Scientist: The target is a metal-dependent phosphohydrolase from Kordiimonas: MVNTVNTSPEGTETTEEARRNRWCEAFGSFENNIMVYNDLCTRMSSEGRYYHTMDHIDELLALAEAANITDKWFHAAIWFHDAVYHPGAKNNEEFSARLAGKAMPVLGMEGDEQAKTMAAIRATRTHKTHDKDIQLFLDADMAILGAGRERYKRYAADIRQEFSHIGDWRYGLGRRRFLKSCLKRKAIFLTPWFNRKFEAMARANIQAELKGF

The starting design is a 67-residue minibinder: MLEKLTKEEFLKYIKHLNLPEKVKEMMRFYLRKNPEKFKRQFVQEVKDGHVPLEVAEEAYKLFKKDS

Modelled complex:
């Protein structure tokens, strides 16, 4: 997944270089927007992040490429949707959306694209929307559930670590509830590309984790 | 005081907690997995108010009656 862009054995492009190139492809050269880029990198590197890091951004960017999604609002949503993150806080998504909204004029994104980006970010709070385009973004954000078993285990351990201030049985109650709610859905992924690619493995991963309770 | 209970005694104590069965099932799971860690966490959860003190105390009274 992470290596869907050519990372050539000759070392022509590092992970950081690929990340910068994807930013510039979506939003233009760094001339006017480098401060937004640097602020996001700082936020995503903050203490207490184990899953919600730049690696998460990179994985979503790779998914967008694999799915041939080039829309600016989708890319902006990737970069901003977890920019404000305090585990367990109820307003992470709202503040991330507001941060995106303030930054987007600098990225040349006003009006409808700005509004759609903010709506997509806000929708990550409940993972529910009636907007088919935004559903594609929500599916991408959930694709980690359908990752290979070892990547899924790392994701689960990383999320546990982000909630290290919560004791085991309280965390377990919340985690079990979330996983069961996913299995109750007729489909975890509602858009065709993500459903074909991730649904079966996501159900297998979730069932395997639930058996460990 | 609760930390002195054996795993089996603590399992009996959990039966008397006035909490939803799903919560008690999760407590029993972690108690079995690592009894000493669970007992420390449980005492802290009572101190922090996540398990009401009155619930913990009433359960202990009932546990002692059955002992």
């Amino acid at each position: 997944m992470v290596n869907t862009v050519n990372t050539s054995p000759e070392g022509t492009e590092t992970t950081e270089e690929a990340r910068r190139n994807r930013w510039c492809e979506a939003f233009g050269s760094f001339e006017n927007n480098i401060m937004v880029y640097n602020d996001l990198c700082t936020r995503m590197s903050s203490e207490g992040r184990y899953y919600h890091t730049m690696d998460h951004i990179d994985e979503l960017l790779a998914l967008a490429e694999a799915a041939n999604i080039t829309d600016k609002w989708f890319h902006a949503a990737i970069w901003f949707h977890d920019a404000v993150y305090h585990p367990g806080a109820k307003n992470n998504e709202e503040f991330s959306a507001r941060l995106a909204g303030k930054a987007m004029p600098v990225l040349g994104m006003e009006g409808d694209e700005q509004a759609k980006t903010m709506a997509a970010i806000r929708a990550t709070r409940t993972h529910k929307t009636h907007d088919k385009d935004i559903q594609l973004f929500l599916d991408a954000d959930m694709a980690i559930l359908g990752a290979g078993r070892e990547r899924y285990k790392r994701y689960a351990a990383d999320i546990r670590q982000e909630f290290s201030h919560i004791g085991d049985w309280r965390y377990g109650l919340g985690r079990r509830r979330f996983l069961k709610s996913c299995l109750k859905r007729k489909a975890i992924f509602l858009t065709p590309w993500f459903n074909r690619k991730f649904e079966a493995m996501a159900r297998a991963n979730i069932q395997a984790e639930l058996k460990g309770f | 005081m609760l930390e002195k209970l054996t795993k089996e005694e603590f399992l009996k104590y959990i039966k008397h907690l006035n909490l939803p069965e799903k919560v008690k099932e999760m407590m029993r799971f972690y108690l079995r997995k690592n009894p000493e860690k669970f007992k420390r966490q449980f005492v802290q959860e009572v101190k922090d108010g996540h398990v009401p003190l009155e619930v913990a105390e009433e359960a202990y009274k009932l546990f002692k009656k059955d002992s």

How does it sit on the target?

Colleague: All structures and binding outcomes here are computer predictions, not measurements. The binder's second and third helices gather around the target's helical Trp169, which touches binder residues Val23, Met26, Met27, Tyr30, Phe38, Glu45 and, from a loop, Val51. The binder's Phe29 lies against the target's Gly212 and Phe213. On the polar side, its Lys37 and Gln41 meet target Asp168, while its Glu45 and His50 meet target Arg170.

Scientist: Call the best design at any point the parent sequence. Could V23Y, M26I and E45Q together cost the binder some of its grip?

Colleague: Yes, the predicted grip loosens greatly. In the parent sequence, Val23 and Met26 cover the target's Trp169 and Leu173, and Glu45 forms a salt bridge with its Arg170. The variant adds bulk, changes branching and removes a charge. It has no reliable placement, and no single mutation can take the blame.

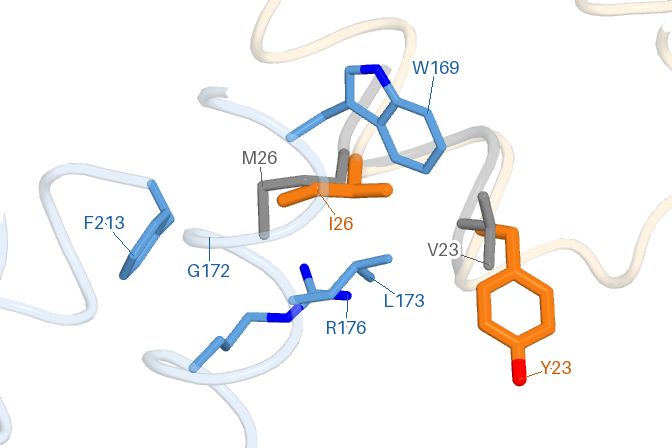
M26I and V23Y are overlaid on the parent's pose near target Trp169 and Leu173, with old side chains gray, new ones orange and target residues blue. Here and below, any dashes link polar atoms that lie close in one sampled model; some don't hold up in repeat predictions, and the text doesn't count them.

Scientist: Is binding diminished in the M26Y variant?

Colleague: Yes, predicted binding is sharply diminished. From the second helix, the binder's Met26 nestles among target Trp169, Gly172, Leu173, Arg176 and Phe213. With tyrosine, no trustworthy pose emerges. A rigid ring may not fit where a flexible chain does.

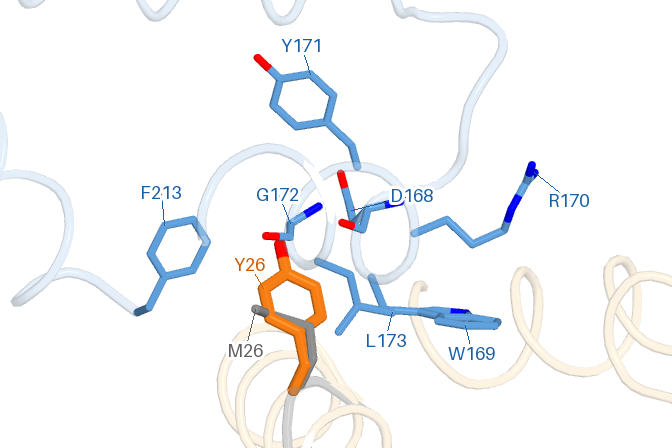
M26Y is overlaid on the parent's pose beside target Trp169, Gly172, Leu173 and Phe213.

Scientist: E45D: keep or toss, binding-wise?

Colleague: Keep; computed binding improves greatly, and Asp45 enters the parent sequence. This shorter third-helix side chain gives up the salt bridge to target Arg170 but hydrogen-bonds to target Trp169 while still resting against it. That bond may outweigh the losses, which also include the binder's Phe38 contact with the tryptophan and its Gln41 hydrogen bonds to target Asp168.

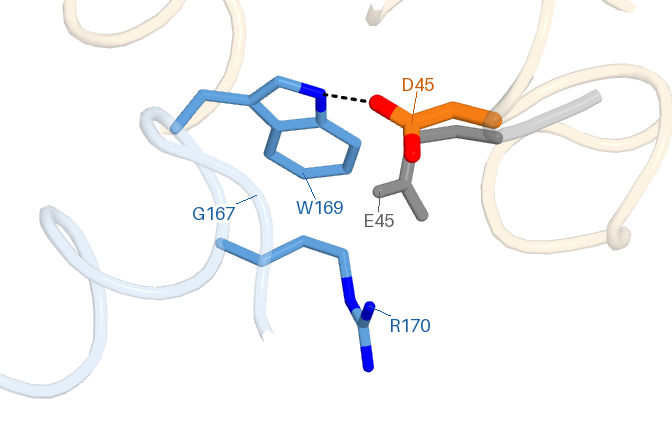
E45D is shown with target Gly167, Trp169 and Arg170.

Scientist: Could F29M loosen the binder's hold?

Colleague: Yes, the modelled hold is far looser. Phe29, on the binder's second helix, lies against target Gly212 and Phe213, whereas methionine finds no lasting contact. A broad ring probably suits that patch better. The binder's Phe38 regains target Trp169, but that does not make up the difference.

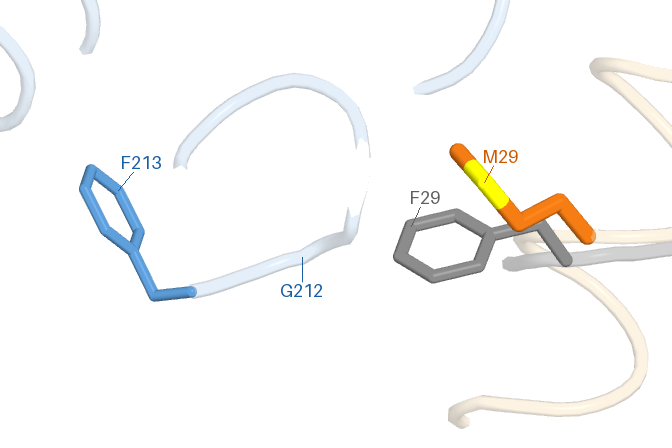
F29M is shown with target Gly212 and Phe213.

Scientist: Is binding diminished with M26I alone?

Colleague: Yes, it is predicted to fall steeply. Isoleucine retains methionine's contacts with target Trp169, Gly172 and Arg176 but loses Leu173 and Phe213. The shorter, branched chain seems unable to span the site. Gains elsewhere, including a salt bridge from binder Glu25 to target Arg176, do not compensate.

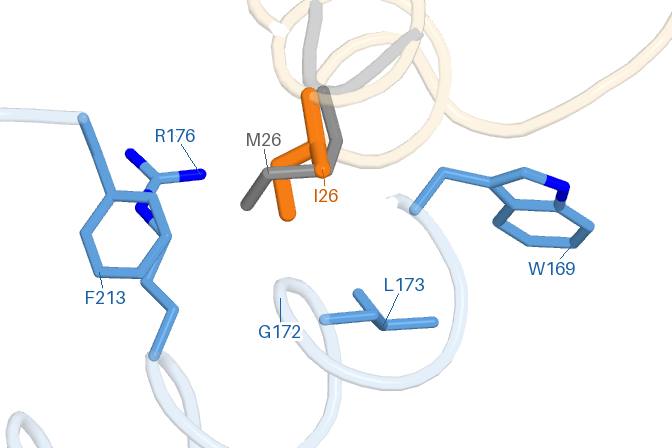
M26I is shown among target Trp169, Gly172, Leu173, Arg176 and Phe213.

Scientist: Keep or toss K37R?

Colleague: Toss; expected binding is much worse. Lys37, on the binder's third helix, forms a salt bridge with target Asp168. Arginine preserves the charge, yet the variant cannot be placed with confidence, so the contacts leave the loss unexplained.

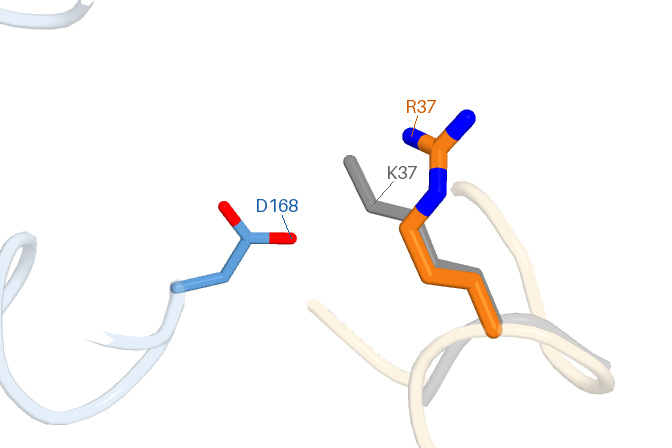
K37R is overlaid on the parent's pose beside target Asp168.

Scientist: Could K37M cost the binder some grip?

Colleague: No, the predicted grip stays about as before. The salt bridge to target Asp168 disappears, and the binder adopts a different pose, with its Met37 against target Thr42. That shift means we cannot call the bridge dispensable in the original pose. The parent sequence retains lysine.

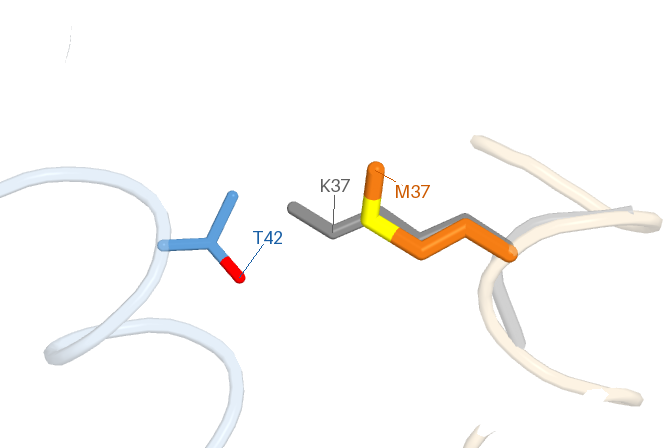
K37M is shown near target Thr42, with the old binder overlaid on the new pose.

Scientist: Does Y30Q diminish binding?

Colleague: Yes, by a wide margin in the prediction. The binder's Tyr30, on the second helix, rests against target Asp168 and Trp169. Glutamine can form hydrogen bonds but lacks the aromatic face, which may be what counts here. The variant's placement is uncertain.

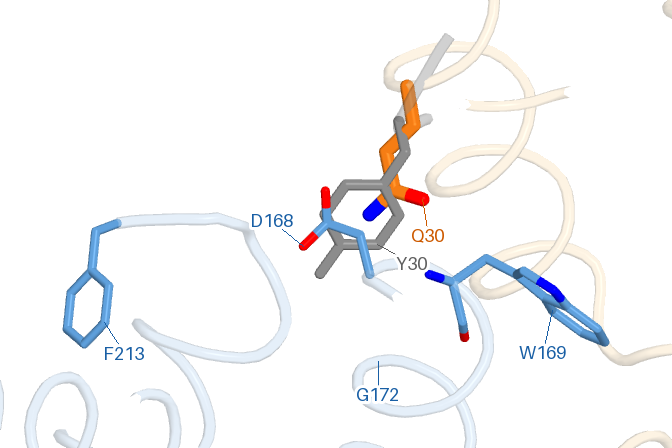
Y30Q is shown with target Asp168, Trp169, Gly172 and Phe213.

Scientist: And Y30R, keep or toss?

Colleague: Toss; modelled binding worsens greatly. Arginine could in principle pair with target Asp168, but no dependable pose appears. A complementary charge seems a poor substitute for tyrosine's packing.

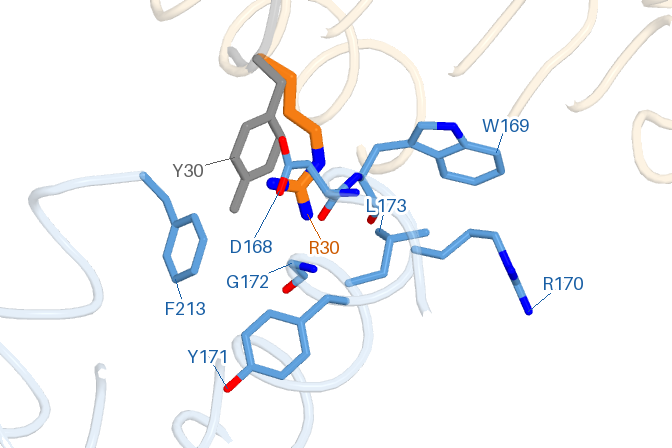
Y30R is overlaid on the parent's pose near target Asp168 and Trp169.

Scientist: Could K22E weaken the grip?

Colleague: No, the computed grip tightens, and Glu22 joins the parent sequence. Lys22, on the binder's second helix, only grazes target Leu173 and Arg176. Glutamate settles against that leucine and forms a salt bridge with target Arg177. Swapping a positive charge for a negative one likely suits this arginine-rich edge.

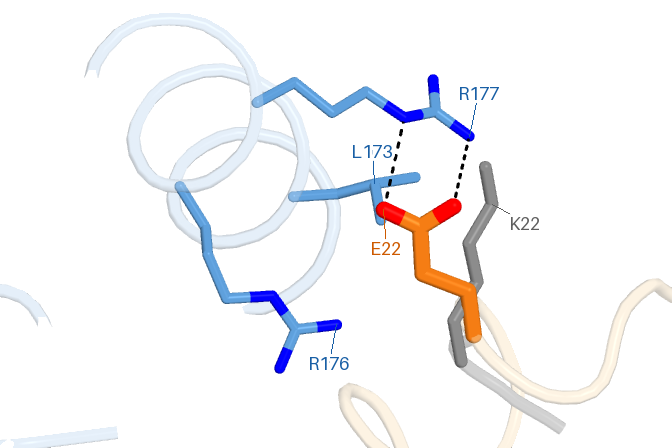
K22E is shown with target Leu173, Arg176 and Arg177.

Scientist: Is binding diminished in the variant combining V23H, V43F and S67N?

Colleague: No; predicted binding is enhanced, and all three mutations carry forward. In the parent sequence, second-helix Val23 by now touches only target Trp169, while histidine also reaches target Leu173. The binder's Gln41 regains a hydrogen bond to target Asp168. Binder positions 43, in the third helix, and 67, at the chain's end, make no stable target contact before or after. His23 is thus a plausible contributor, but its effect is not isolated.

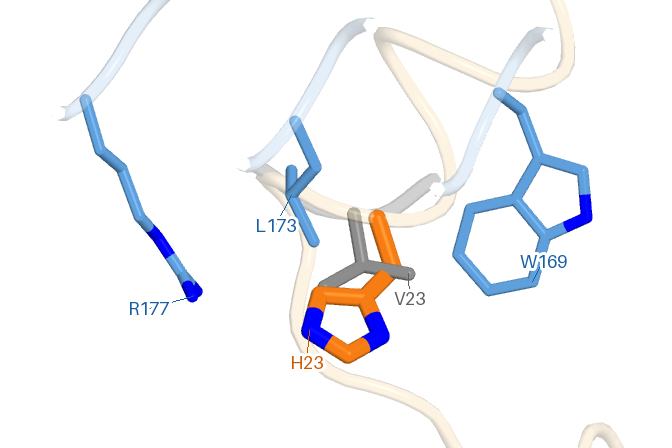
V23H is shown with target Trp169, Leu173 and Arg177.

Scientist: F29T: keep or toss?

Colleague: Toss; binding is expected to be far weaker. The small, polar threonine loses phenylalanine's contacts with target Gly212 and Phe213, and the binder's Met26 also parts from the latter. As with methionine here, the missing ring is the likely cause.

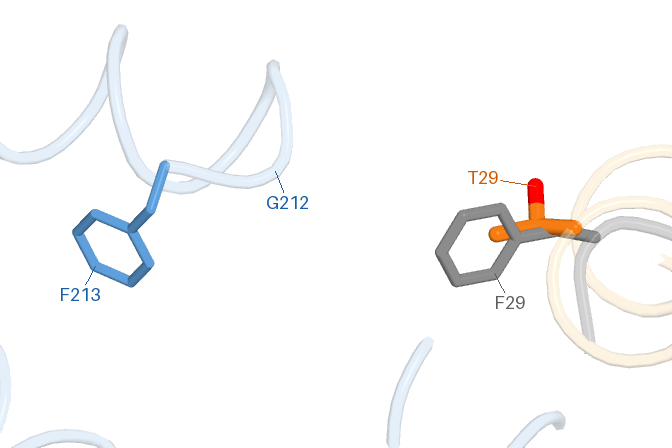
F29T is shown with target Gly212 and Phe213.

Scientist: Could M27L cost the binder some of its hold?

Colleague: Yes, the predicted hold slackens greatly. Both side chains touch target Trp169 from the second helix, but with leucine the binder's Phe38 loses that tryptophan and its Gln41 loses the hydrogen bond to target Asp168. Leucine's branching may unsettle the neighboring packing.

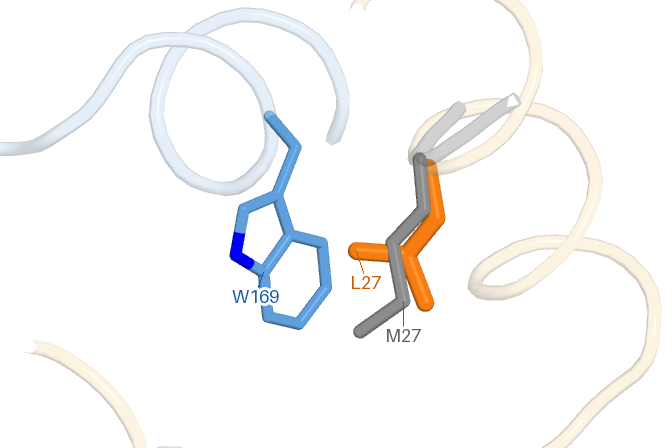
M27L is shown with target Trp169.

Scientist: Is binding diminished by F38Y?

Colleague: Yes, computed binding is severely diminished. The binder's Phe38 meets target Trp169 from the third helix. Tyrosine adds only a hydroxyl, yet leaves no convincing pose. Perhaps that polar group lacks room or a hydrogen-bond partner.

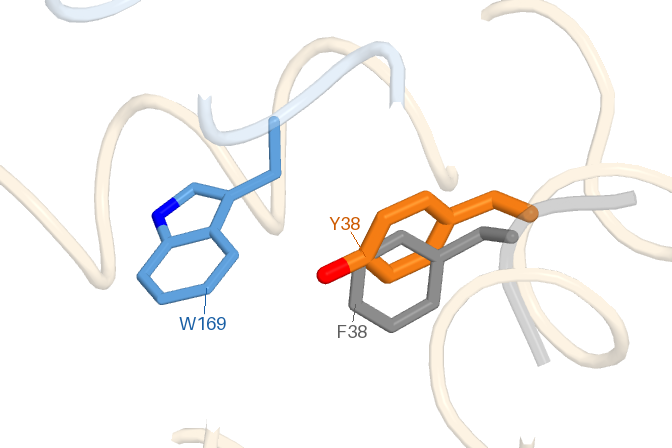
F38Y is shown with target Trp169.

Scientist: Is Y30K one to keep or toss?

Colleague: Toss; predicted binding drops a long way. Tyrosine's ring against target Asp168 and Trp169 gives way to a flexible, charged chain, and the pose becomes unreliable. Since glutamine and arginine fare similarly, the flat ring looks important.

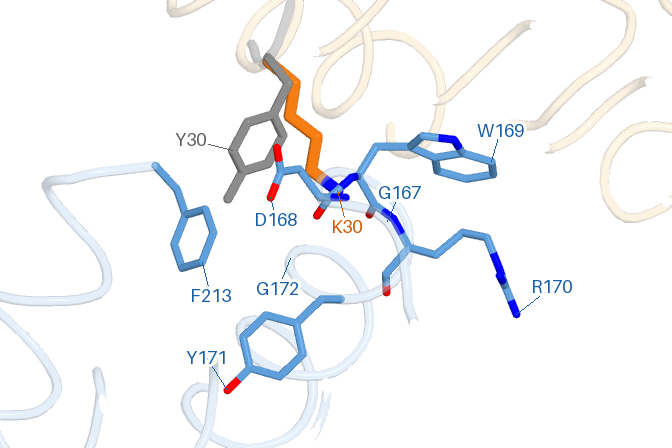
Y30K is overlaid on the parent's pose near target Asp168 and Trp169.

Scientist: Could D45E, restoring glutamate, loosen the grip?

Colleague: Yes, the modelled grip loosens. Glutamate recovers the salt bridge with target Arg170, and both it and the binder's Val51 lie against target Trp169, but aspartate's hydrogen bond to that tryptophan is gone. The swap in both directions suggests that the shorter acid's bond is worth more than the bridge.

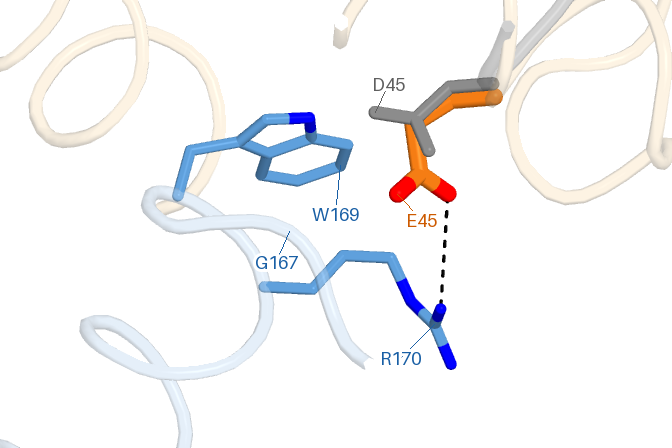
D45E is shown with target Gly167, Trp169 and Arg170.

Scientist: Is binding diminished in the M27F variant?

Colleague: Yes, it is predicted to be much diminished. Methionine sits against target Trp169, while phenylalanine merely brushes it. The binder's Met26 and Phe29 lose target Phe213, and its Tyr30 loses the tryptophan. New contacts, including binder Glu25 with target Lys180 and binder Phe42 with target Trp169, do not offset this. Like leucine, the ring seems to disturb its neighbors.

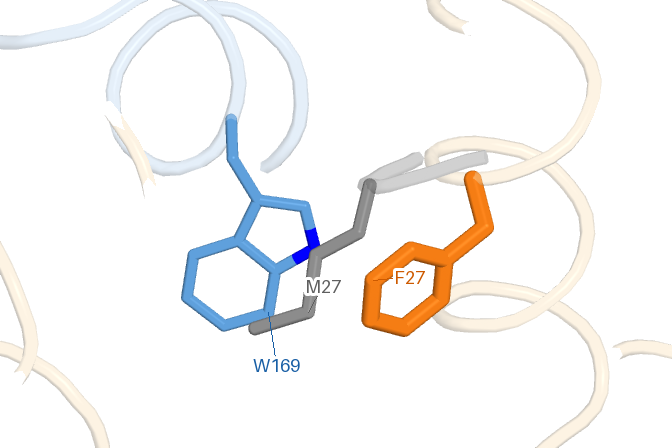
M27F is shown with target Trp169.

Scientist: E25S: keep or toss, for binding?

Colleague: Toss; computed binding worsens. At this second-helix position, glutamate and serine both only skim target Arg176, so the contacts do not explain it. Losing a negative charge near the target's arginines may play a part.

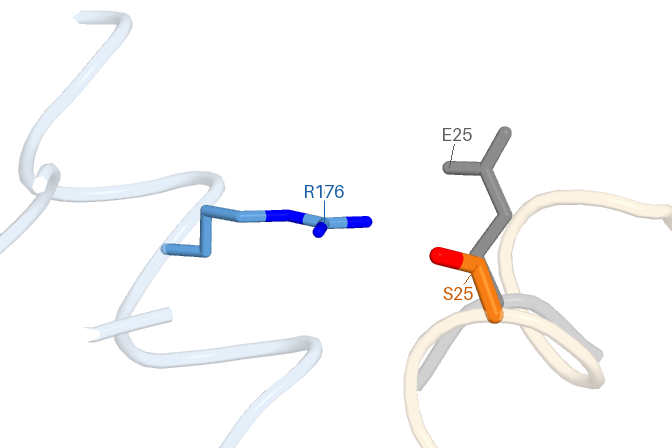
E25S is shown with target Arg176.

Scientist: Which design comes out best overall?

Colleague: The one carrying K22E, V23H, V43F, E45D and S67N. Its interface is modelled with confidence, and its predicted binding is far better than the starting design's. Its sequence is: MLEKLTKEEFLKYIKHLNLPEEHKEMMRFYLRKNPEKFKRQFFQDVKDGHVPLEVAEEAYKLFKKDN

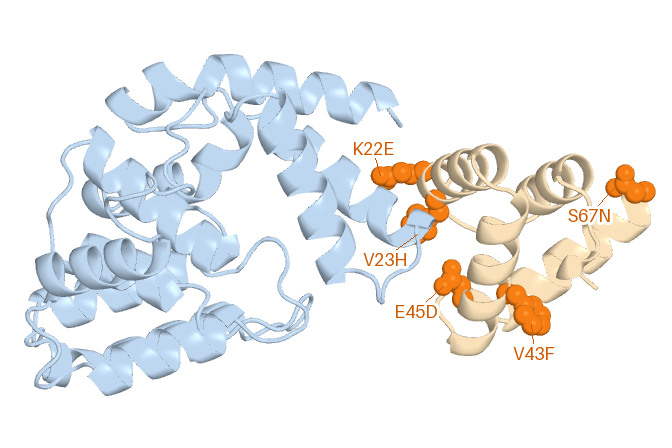
The whole final complex shows the target in pale blue and the binder in pale orange, with side chains that differ from the start as orange spheres.

Scientist: So what does this target want from a binder?

Colleague: The predictions favor a closely fitted, largely hydrophobic surface around target Trp169, extending to its Phe213. On the binder, that means flexible, unbranched methionines at 26 and 27, phenylalanines at 29 and 38, and tyrosine at 30. His23 fits alongside them, though it is favored only as part of a combined change.

Around that core, they favor the binder's short Asp45, hydrogen-bonded to target Trp169, and its Glu22, which pairs with target Arg176 and Arg177 in the final design. Glutamate is also preferred to serine at binder position 25. The binder's Lys37 and Gln41 engage target Asp168, and its His50 engages target Arg170, although no variant probes positions 41 or 50.

The predictions argue against branched or aromatic replacements for the two methionines, removing the rings at binder positions 29 and 30, adding a hydroxyl at 38, and placing arginine at 37 or lysine at 22. Even chemically similar replacements can carry a large predicted cost here, so length and shape deserve as much attention as charge.